# Substitutions in a minibinder against a plant peptidylprolyl isomerase

The target was a green plant peptidylprolyl isomerase, a type of enzyme that interconverts cis and trans peptide bonds preceding proline.

Target sequence: MTTATAANAISLPEEREVKVLCDEACETELATTPMETLPSGLQFKEIKTGDGETVPVGFQVVVDYIAMDEKGRIFDNSLDKGKPNDIRVVDCVGSKDFSSCTVIPGLDQGLLSMKSGGIRRLYIPGELSFPKGLASAPGRPKVPPFSPVVFDVALRYIPGFD

Starting minibinder, 88 residues: NFFEDLEREFEALLREYDFSESEVRLYIRAFRRMRRRVQENPSQRLEMVAHLYENMKFIVKRHSGSDEEMLRKLEEIFERLREELRRQ

Structure prediction before any mutation:
Amino acid sequence: MTTATAANAISLPEEREVKVLCDEACETELATTPMETLPSGLQFKEIKTGDGETVPVGFQVVVDYIAMDEKGRIFDNSLDKGKPNDIRVVDCVGSKDFSSCTVIPGLDQGLLSMKSGGIRRLYIPGELSFPKGLASAPGRPKVPPFSPVVFDVALRYIPGFD
Amino acid sequence: NFFEDLEREFEALLREYDFSESEVRLYIRAFRRMRRRVQENPSQRLEMVAHLYENMKFIVKRHSGSDEEMLRKLEEIFERLREELRRQ
Repeated sequence: MTTATAANAISLPEEREVKVLCDEACETELATTPMETLPSGLQFKEIKTGDGETVPVGFQVVVDYIAMDEKGRIFDNSLDKGKPNDIRVVDCVGSKDFSSCTVIPGLDQGLLSMKSGGIRRLYIPGELSFPKGLASAPGRPKVPPFSPVVFDVALRYIPGFD
Repeated sequence: NFFEDLEREFEALLREYDFSESEVRLYIRAFRRMRRRVQENPSQRLEMVAHLYENMKFIVKRHSGSDEEMLRKLEEIFERLREELRRQ
């Protein structure tokens, strides 16, 4: 097994030009931040509590995110793309209609209770992750089906509501 | 006043199509916030209306399917809002 220190690669925000939502000071605070667990099995830690409105079900929101596999390898990073990431939050977990999800169920659920301006680390169990996985691509490792993933997600604003 | 009347029409539309009390309160709060922000941000007012309209269109389609009459009534409410804001 590659060492546990390699599992912290995502927590090492200063790997050259890697943009992060949780820098070294943030990682230190997270080590002692209480884990919150929802009935669905989604877990998260508050990095920053927002001061804006909570996301209304059905609204489109603007987010930034860094997605990591369970070994801490980044497989997607919206900060490197240079364009807005719009997500419509639908509460597919609460409605028990996973076919309605516009993103993985864990990300959808993780955004619902966030306030605009907030940042969270989501610990997404396999059943709320990518059911078909993600194929590898240039600069992106493969994500196996039903693999647990970790998302750092920032809710930037809610257009027309904030 | 015009905005209060339009808000009541929007609320009535939601109730006519059986949105829950908690849903009605949520979407009316969104309407009131949009009204306030439109007044605070004149240069962005039509964009702010468009954002709320698109959100509500998605929500209505999900709630009632593509009920054409509900969608037309929703569009009429938001078109009247846009026309009023163009006059200001």

The site comprised the target's strand residues G58, F59, Q60 and R88, helical S95, and loop residues including E53, P56, V90 and the tail from P159 to D162. The binder faced it with helices 2 and 3.

All structures and outcomes here were predicted rather than measured, and real binding may differ. Each variant was made from, and compared with, the best design so far, called the parent sequence.

## H51T/F58D

H51T/F58D appeared highly detrimental to predicted binding. In the parent's helix 3, H51 had rested on target P159, and F58 against target G58, R88 and V90. The variant could not be placed reliably. Putting a charge on a largely nonpolar patch was plausibly costly, though losing the histidine may also have mattered.

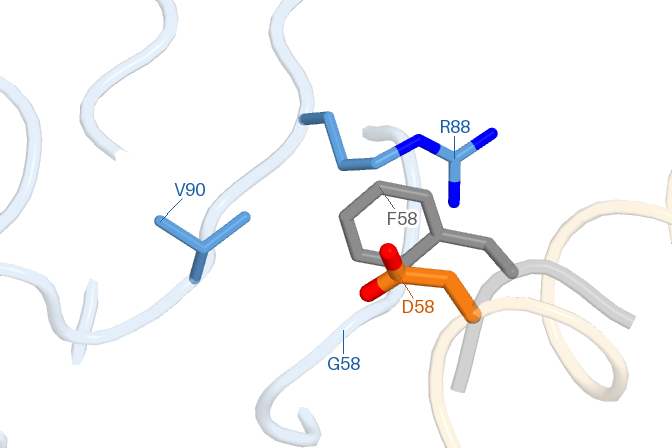
F58D beside target G58, R88 and V90, with the old side chain gray, the new one orange and target residues blue. Dashes in these pictures mark polar contacts in a single prediction; the description keeps to bonds found in a majority of the models.

## E54D/F58W

The model suggested that E54D/F58W left affinity higher than before. Binder position 54 only grazed target R88 with either acid, while tryptophan covered target G58, R88 and V90 as phenylalanine had. Its broader ring may have filled the patch better, although neither substitution was tested alone. Both were carried forward in the new parent sequence.

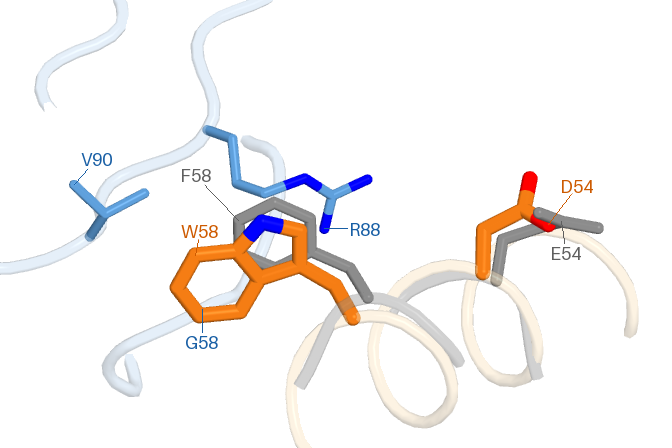
F58W and E54D with target G58, R88 and V90.

## N1S/W58Y

With N1S/W58Y, the binder was expected to bind less strongly. Its first residue had no lasting target contact in either form, and tyrosine still lay against target G58, R88 and V90. The unchanged contacts did not explain the decline, though a smaller ring with a polar hydroxyl might cover this surface less well.

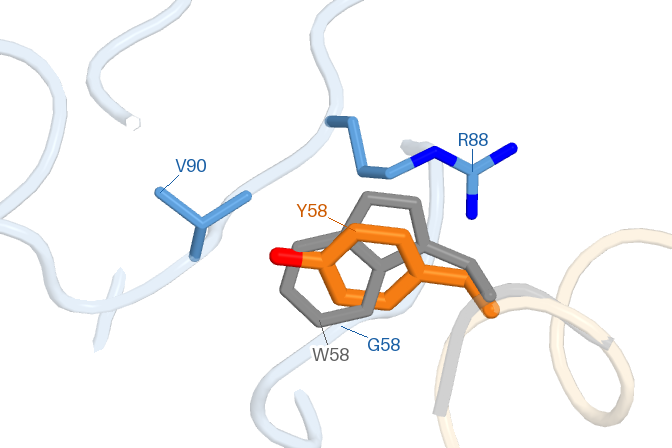
W58Y with target G58, R88 and V90.

## A50G/R62M

Next came A50G/R62M, and predicted affinity worsened. Binder R62 had hydrogen-bonded to target S95 and the V90 backbone, whereas methionine, which lacks side-chain donors, merely brushed target S100. Binder position 50 stayed off the interface, but glycine there could have loosened helix 3.

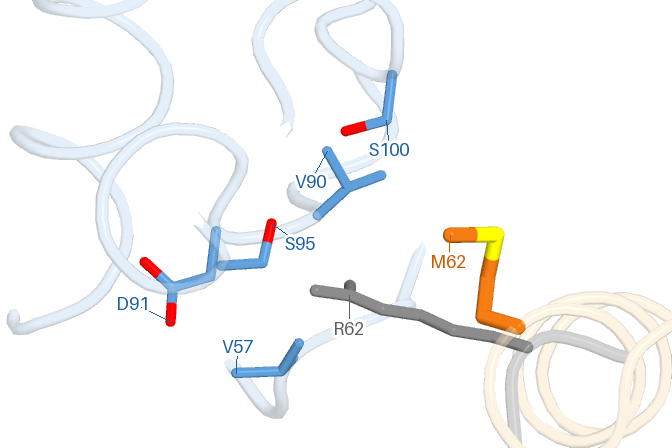
R62M with target V90, S95 and S100.

## D18G/D67P

D18G/D67P appeared essentially inconsequential for predicted binding. Both positions lay in binder loops and made no persistent target contact before or after, which probably explains the tolerance. The parent sequence was kept.

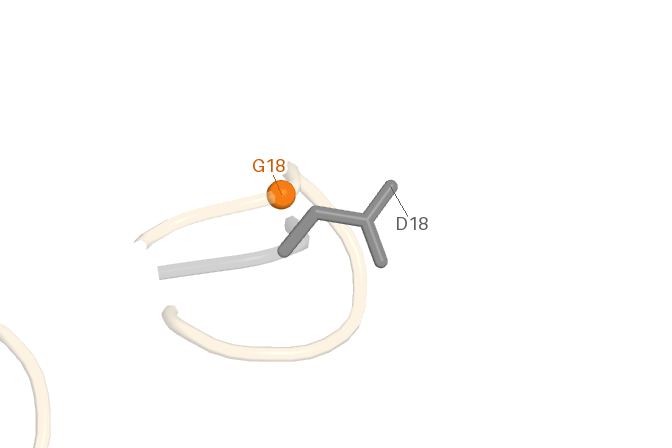
D18G, with no target residue near enough to draw.

## H51N/I59V

The model suggested that H51N/I59V left affinity far lower. Asparagine still met target P159, and valine still met target G58 and F59. New contacts even formed, including a salt bridge from binder R33 to target D162. The contacts therefore did not account for the loss, although two smaller side chains may have fitted less snugly.

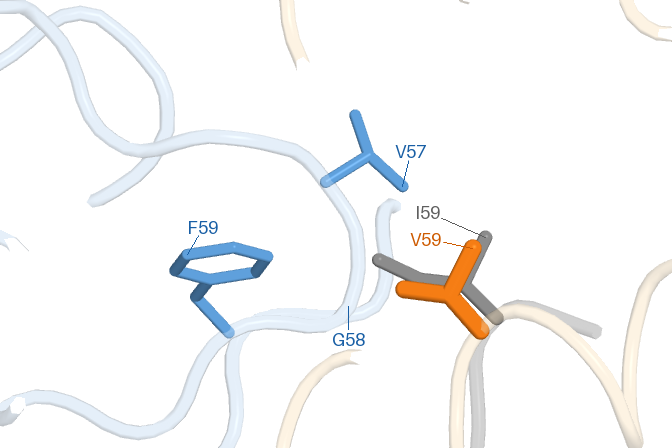
I59V with target V57, G58 and F59.

## Y27I/N55S

Given Y27I/N55S, the binder was predicted to bind much less strongly. Its Y27, in helix 2, had leaned on target F59, a contact isoleucine lost. In helix 3, serine still touched target F59 but lacked asparagine's hydrogen bonds to target R88 and the Q60 backbone, perhaps being too short. Gains elsewhere, including a salt bridge from binder D54 to target R88, apparently did not compensate.

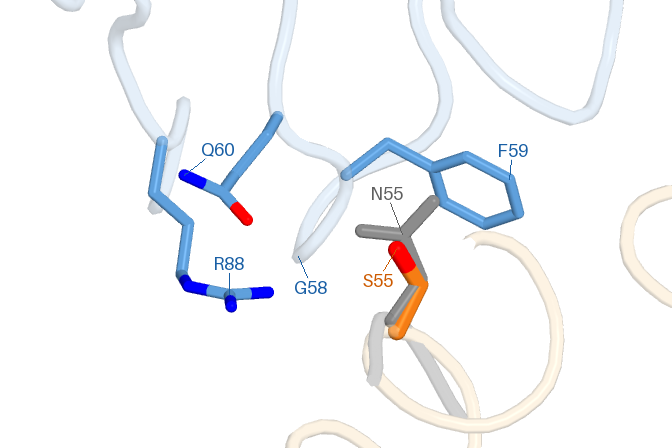
N55S with target F59, Q60 and R88.

## R33L/R37K

For R33L/R37K, computed affinity fell. In helix 2, leucine kept the contact with target F161 but gave up the salt bridge to target E53. Lysine stayed against target D162 without arginine's hydrogen bond to its backbone. Either missing polar link could have weakened the hold on these loops.

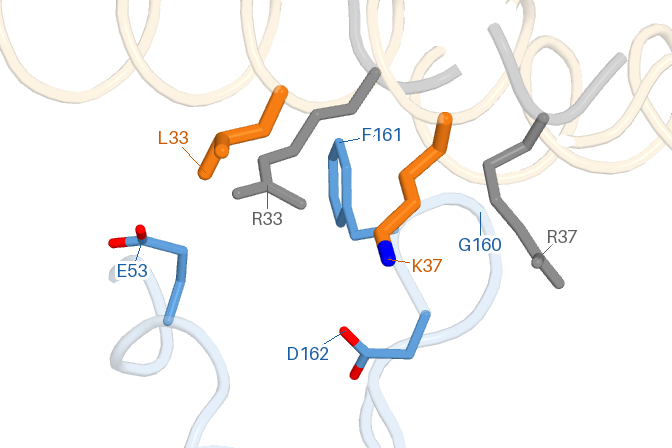
R33L and R37K with target E53, F161 and D162.

## A30D/D54N

A30D/D54N appeared severely harmful to modelled binding, and no dependable complex emerged. Binder A30 had nestled against target F59 and F161, whereas binder D54 had been marginal. Burying a carboxylate beside two aromatic rings, at the cost of its surrounding water, seemed the likelier cause.

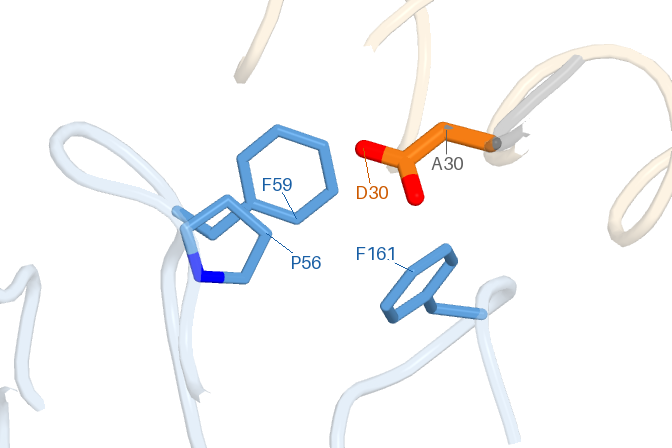
A30D laid onto the parent's pose, with target P56, F59 and F161.

## R33M/N55K

According to the model, R33M/N55K left affinity much lower, with the binder's placement uncertain. Methionine could not reproduce the salt bridge from binder R33 to target E53. Lysine would bring a long, positive side chain to where asparagine had bonded to target R88, so repulsion may have added to the loss.

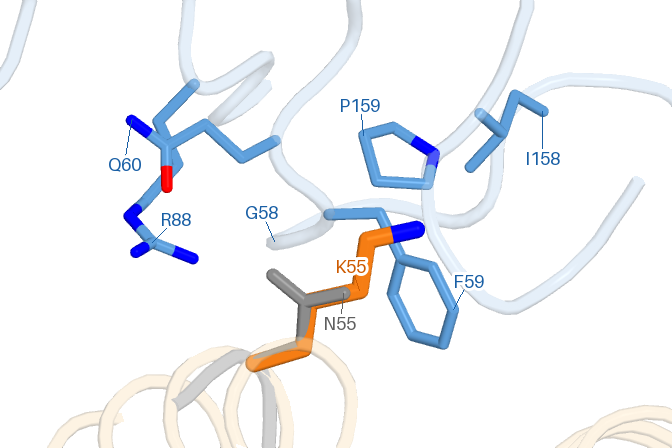
N55K laid onto the parent's pose, with target F59, Q60, R88 and P159.

## R33K/N55V

Carrying R33K/N55V, the binder was expected to bind far more weakly. Lysine preserved both the salt bridge to target E53 and the contact with target F161. Valine touched target F59, but its nonpolar side chain could not hydrogen-bond to target Q60 or R88. This pointed to binder position 55, without isolating it.

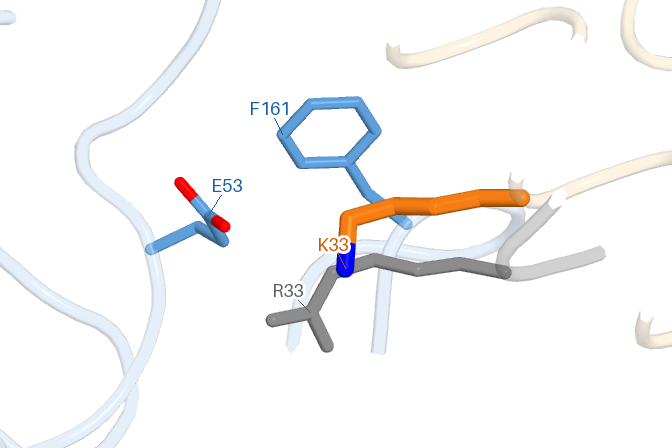
R33K with target E53 and F161.

## N55K/I59R

N55K/I59R followed, and predicted affinity dropped sharply. No convincing bound arrangement was found. Binder I59 had covered target G58 and F59, a nonpolar surface offering little to a charged arginine, while lysine again risked repelling target R88.

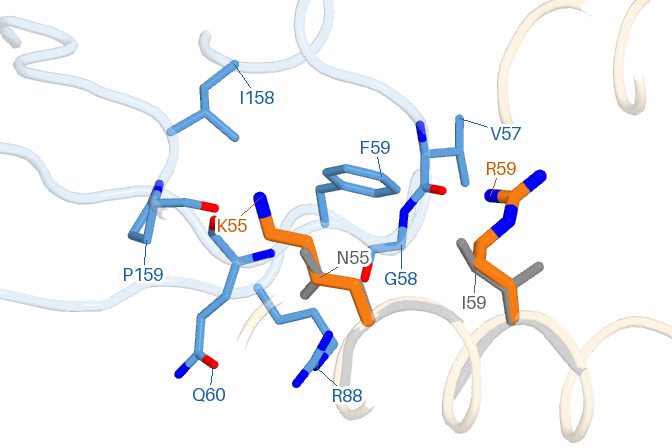
N55K and I59R laid onto the parent's pose, with target G58, F59, Q60 and R88.

## R29K/I59V

R29K/I59V appeared detrimental to computed binding. Lysine, in helix 2, maintained the salt bridge to target E53, while valine reached target G58 but no longer F59. Valine had kept both contacts in H51N/I59V, so a generally looser fit was a safer inference than the loss of one particular contact.

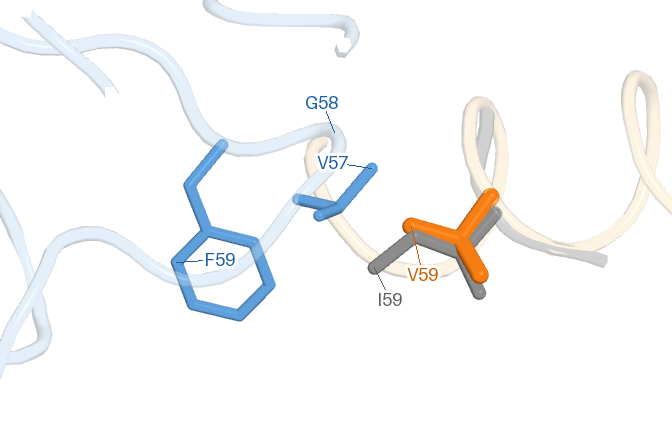
I59V with target V57, G58 and F59.

## L26I/A30L

The model indicated that L26I/A30L lowered affinity. Binder position 26 lost its contact with target P56. The larger L30 reached target E53 and P56 as well as F59 and F161, but binder Y27 came away from target F59. Extra bulk may have displaced its neighbours, illustrating that a residue can gain contacts while the design loses ground.

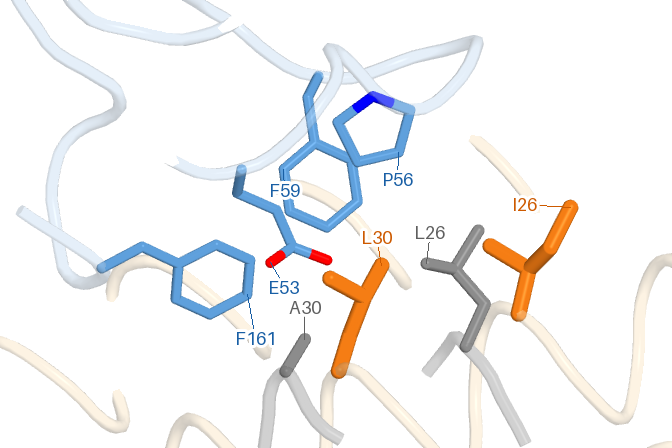
A30L and L26I with target E53, P56, F59 and F161.

## W58F/R62E

With W58F/R62E, the binder was predicted to hold the target less tightly. Restored phenylalanine occupied the same patch as tryptophan, but glutamate lost the hydrogen bonds to target V90 and S95 and found no stable partner. Binder A30 also parted from target F59. Both the smaller ring and the loss of arginine's donors could have contributed.

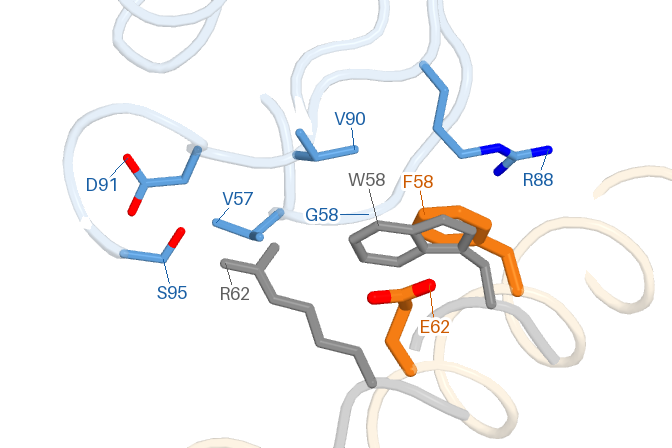
W58F and R62E with target G58, R88, V90 and S95.

## H51Y/N55D

For H51Y/N55D, predicted affinity improved. Aspartate kept asparagine's contact with target F59 and its bond to the Q60 backbone, while the hydrogen bond to target R88 became a salt bridge. Tyrosine offered target P159 a larger ring, and aromatic faces often pair well with proline. Binder L26 also gained contact with target F161, and binder R37 bonded to the target's P159 backbone.

Charge pairing, ring packing or both may have helped. This variant became the parent sequence, retaining E54D/F58W.

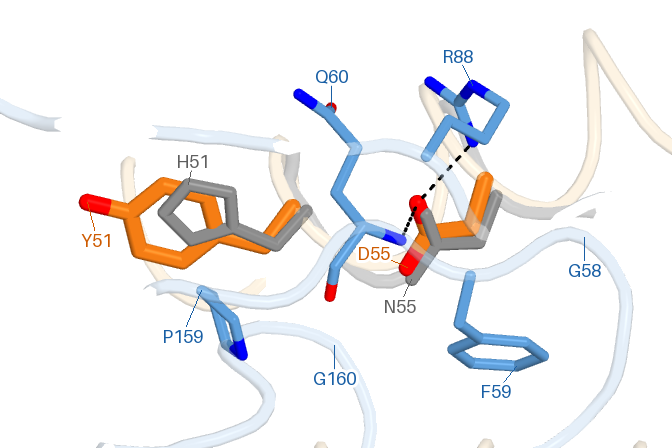
N55D and H51Y with target F59, Q60, R88 and P159.

## R37H/Y51L

R37H/Y51L appeared strongly detrimental to predicted binding. In the parent, binder R37 had hydrogen-bonded along the target backbone at P159, G160, F161 and D162. The shorter histidine bonded only to D162, and leucine scarcely reached P159. Both substitutions probably loosened the grip on the target's tail.

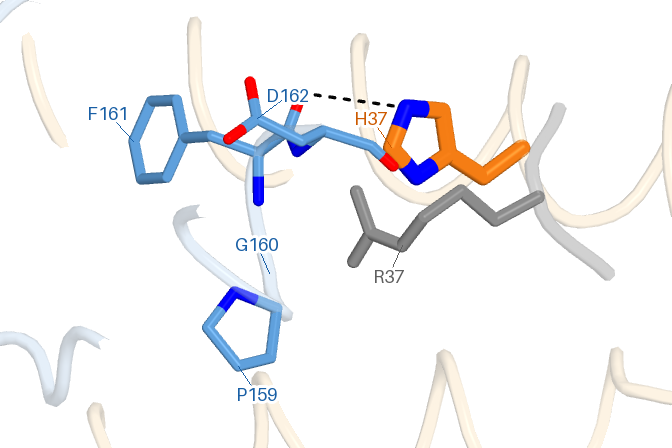
R37H with target P159, G160, F161 and D162.

## Y27F/R37Y

The model suggested that Y27F/R37Y left affinity far lower. Phenylalanine preserved the contact with target F59, but binder Y37 only skimmed target D162 and made none of arginine's backbone bonds. Their loss seemed the likelier cause, despite new hydrogen bonds elsewhere, such as one from binder Y51 to target D86.

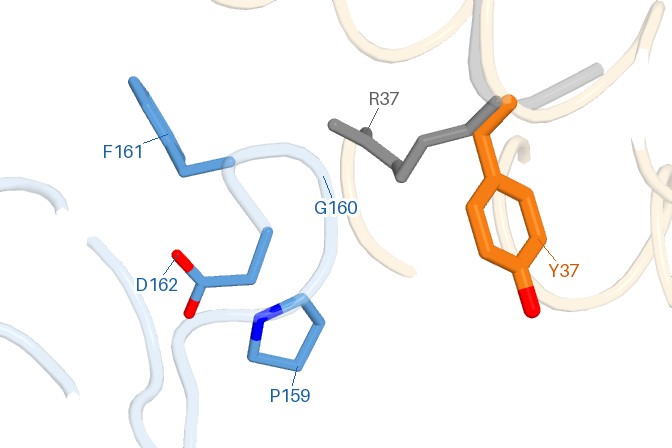
R37Y with target P159, G160, F161 and D162.

## The final design: H51Y/E54D/N55D/F58W

The best design combined E54D/F58W with H51Y/N55D, all in helix 3. It was predicted to bind far better than the starting design, through a confidently modelled interface.

Final sequence: NFFEDLEREFEALLREYDFSESEVRLYIRAFRRMRRRVQENPSQRLEMVAYLYDDMKWIVKRHSGSDEEMLRKLEEIFERLREELRRQ

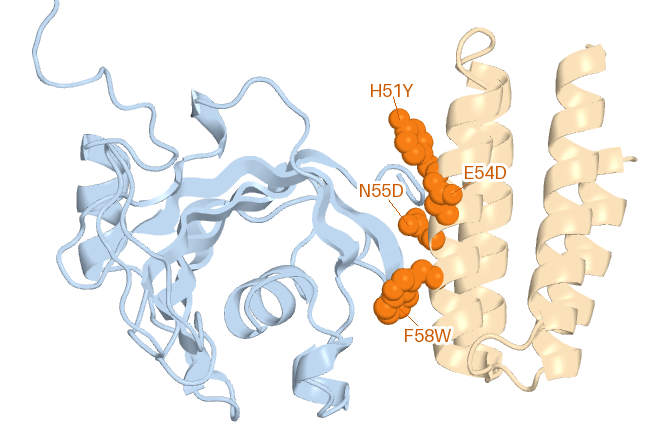
The final complex, with the target pale blue, the binder pale orange and side chains that differ from the start as orange spheres.

## What this target wants from a binder

Because substitutions came in pairs, preferences at single positions remain inferences. On binder helix 3, the predictions favored large aromatics: tyrosine at 51 against target P159, and tryptophan at 58 over target G58, R88 and V90. They also favored aspartate at 55 to link target R88 and the Q60 backbone, isoleucine at 59 against target G58 and F59, and arginine at 62 to bond with target V90 and S95. Binder L52 touched target F59 but was never varied.

On binder helix 2, they favored L26, an aromatic at 27 and a small alanine at 30 against the nonpolar surface of target P56, F59 and F161. Positive side chains at binder positions 29 and 33 paired with target E53, and arginine at 37 supplied the reach and donors to hold the backbone of the target's tail.

The predictions argued against charges at binder positions 30, 58 and 59, extra bulk at 30, smaller side chains at 51 and 59, serine, valine or lysine at 55, and replacing arginine at 37 or 62.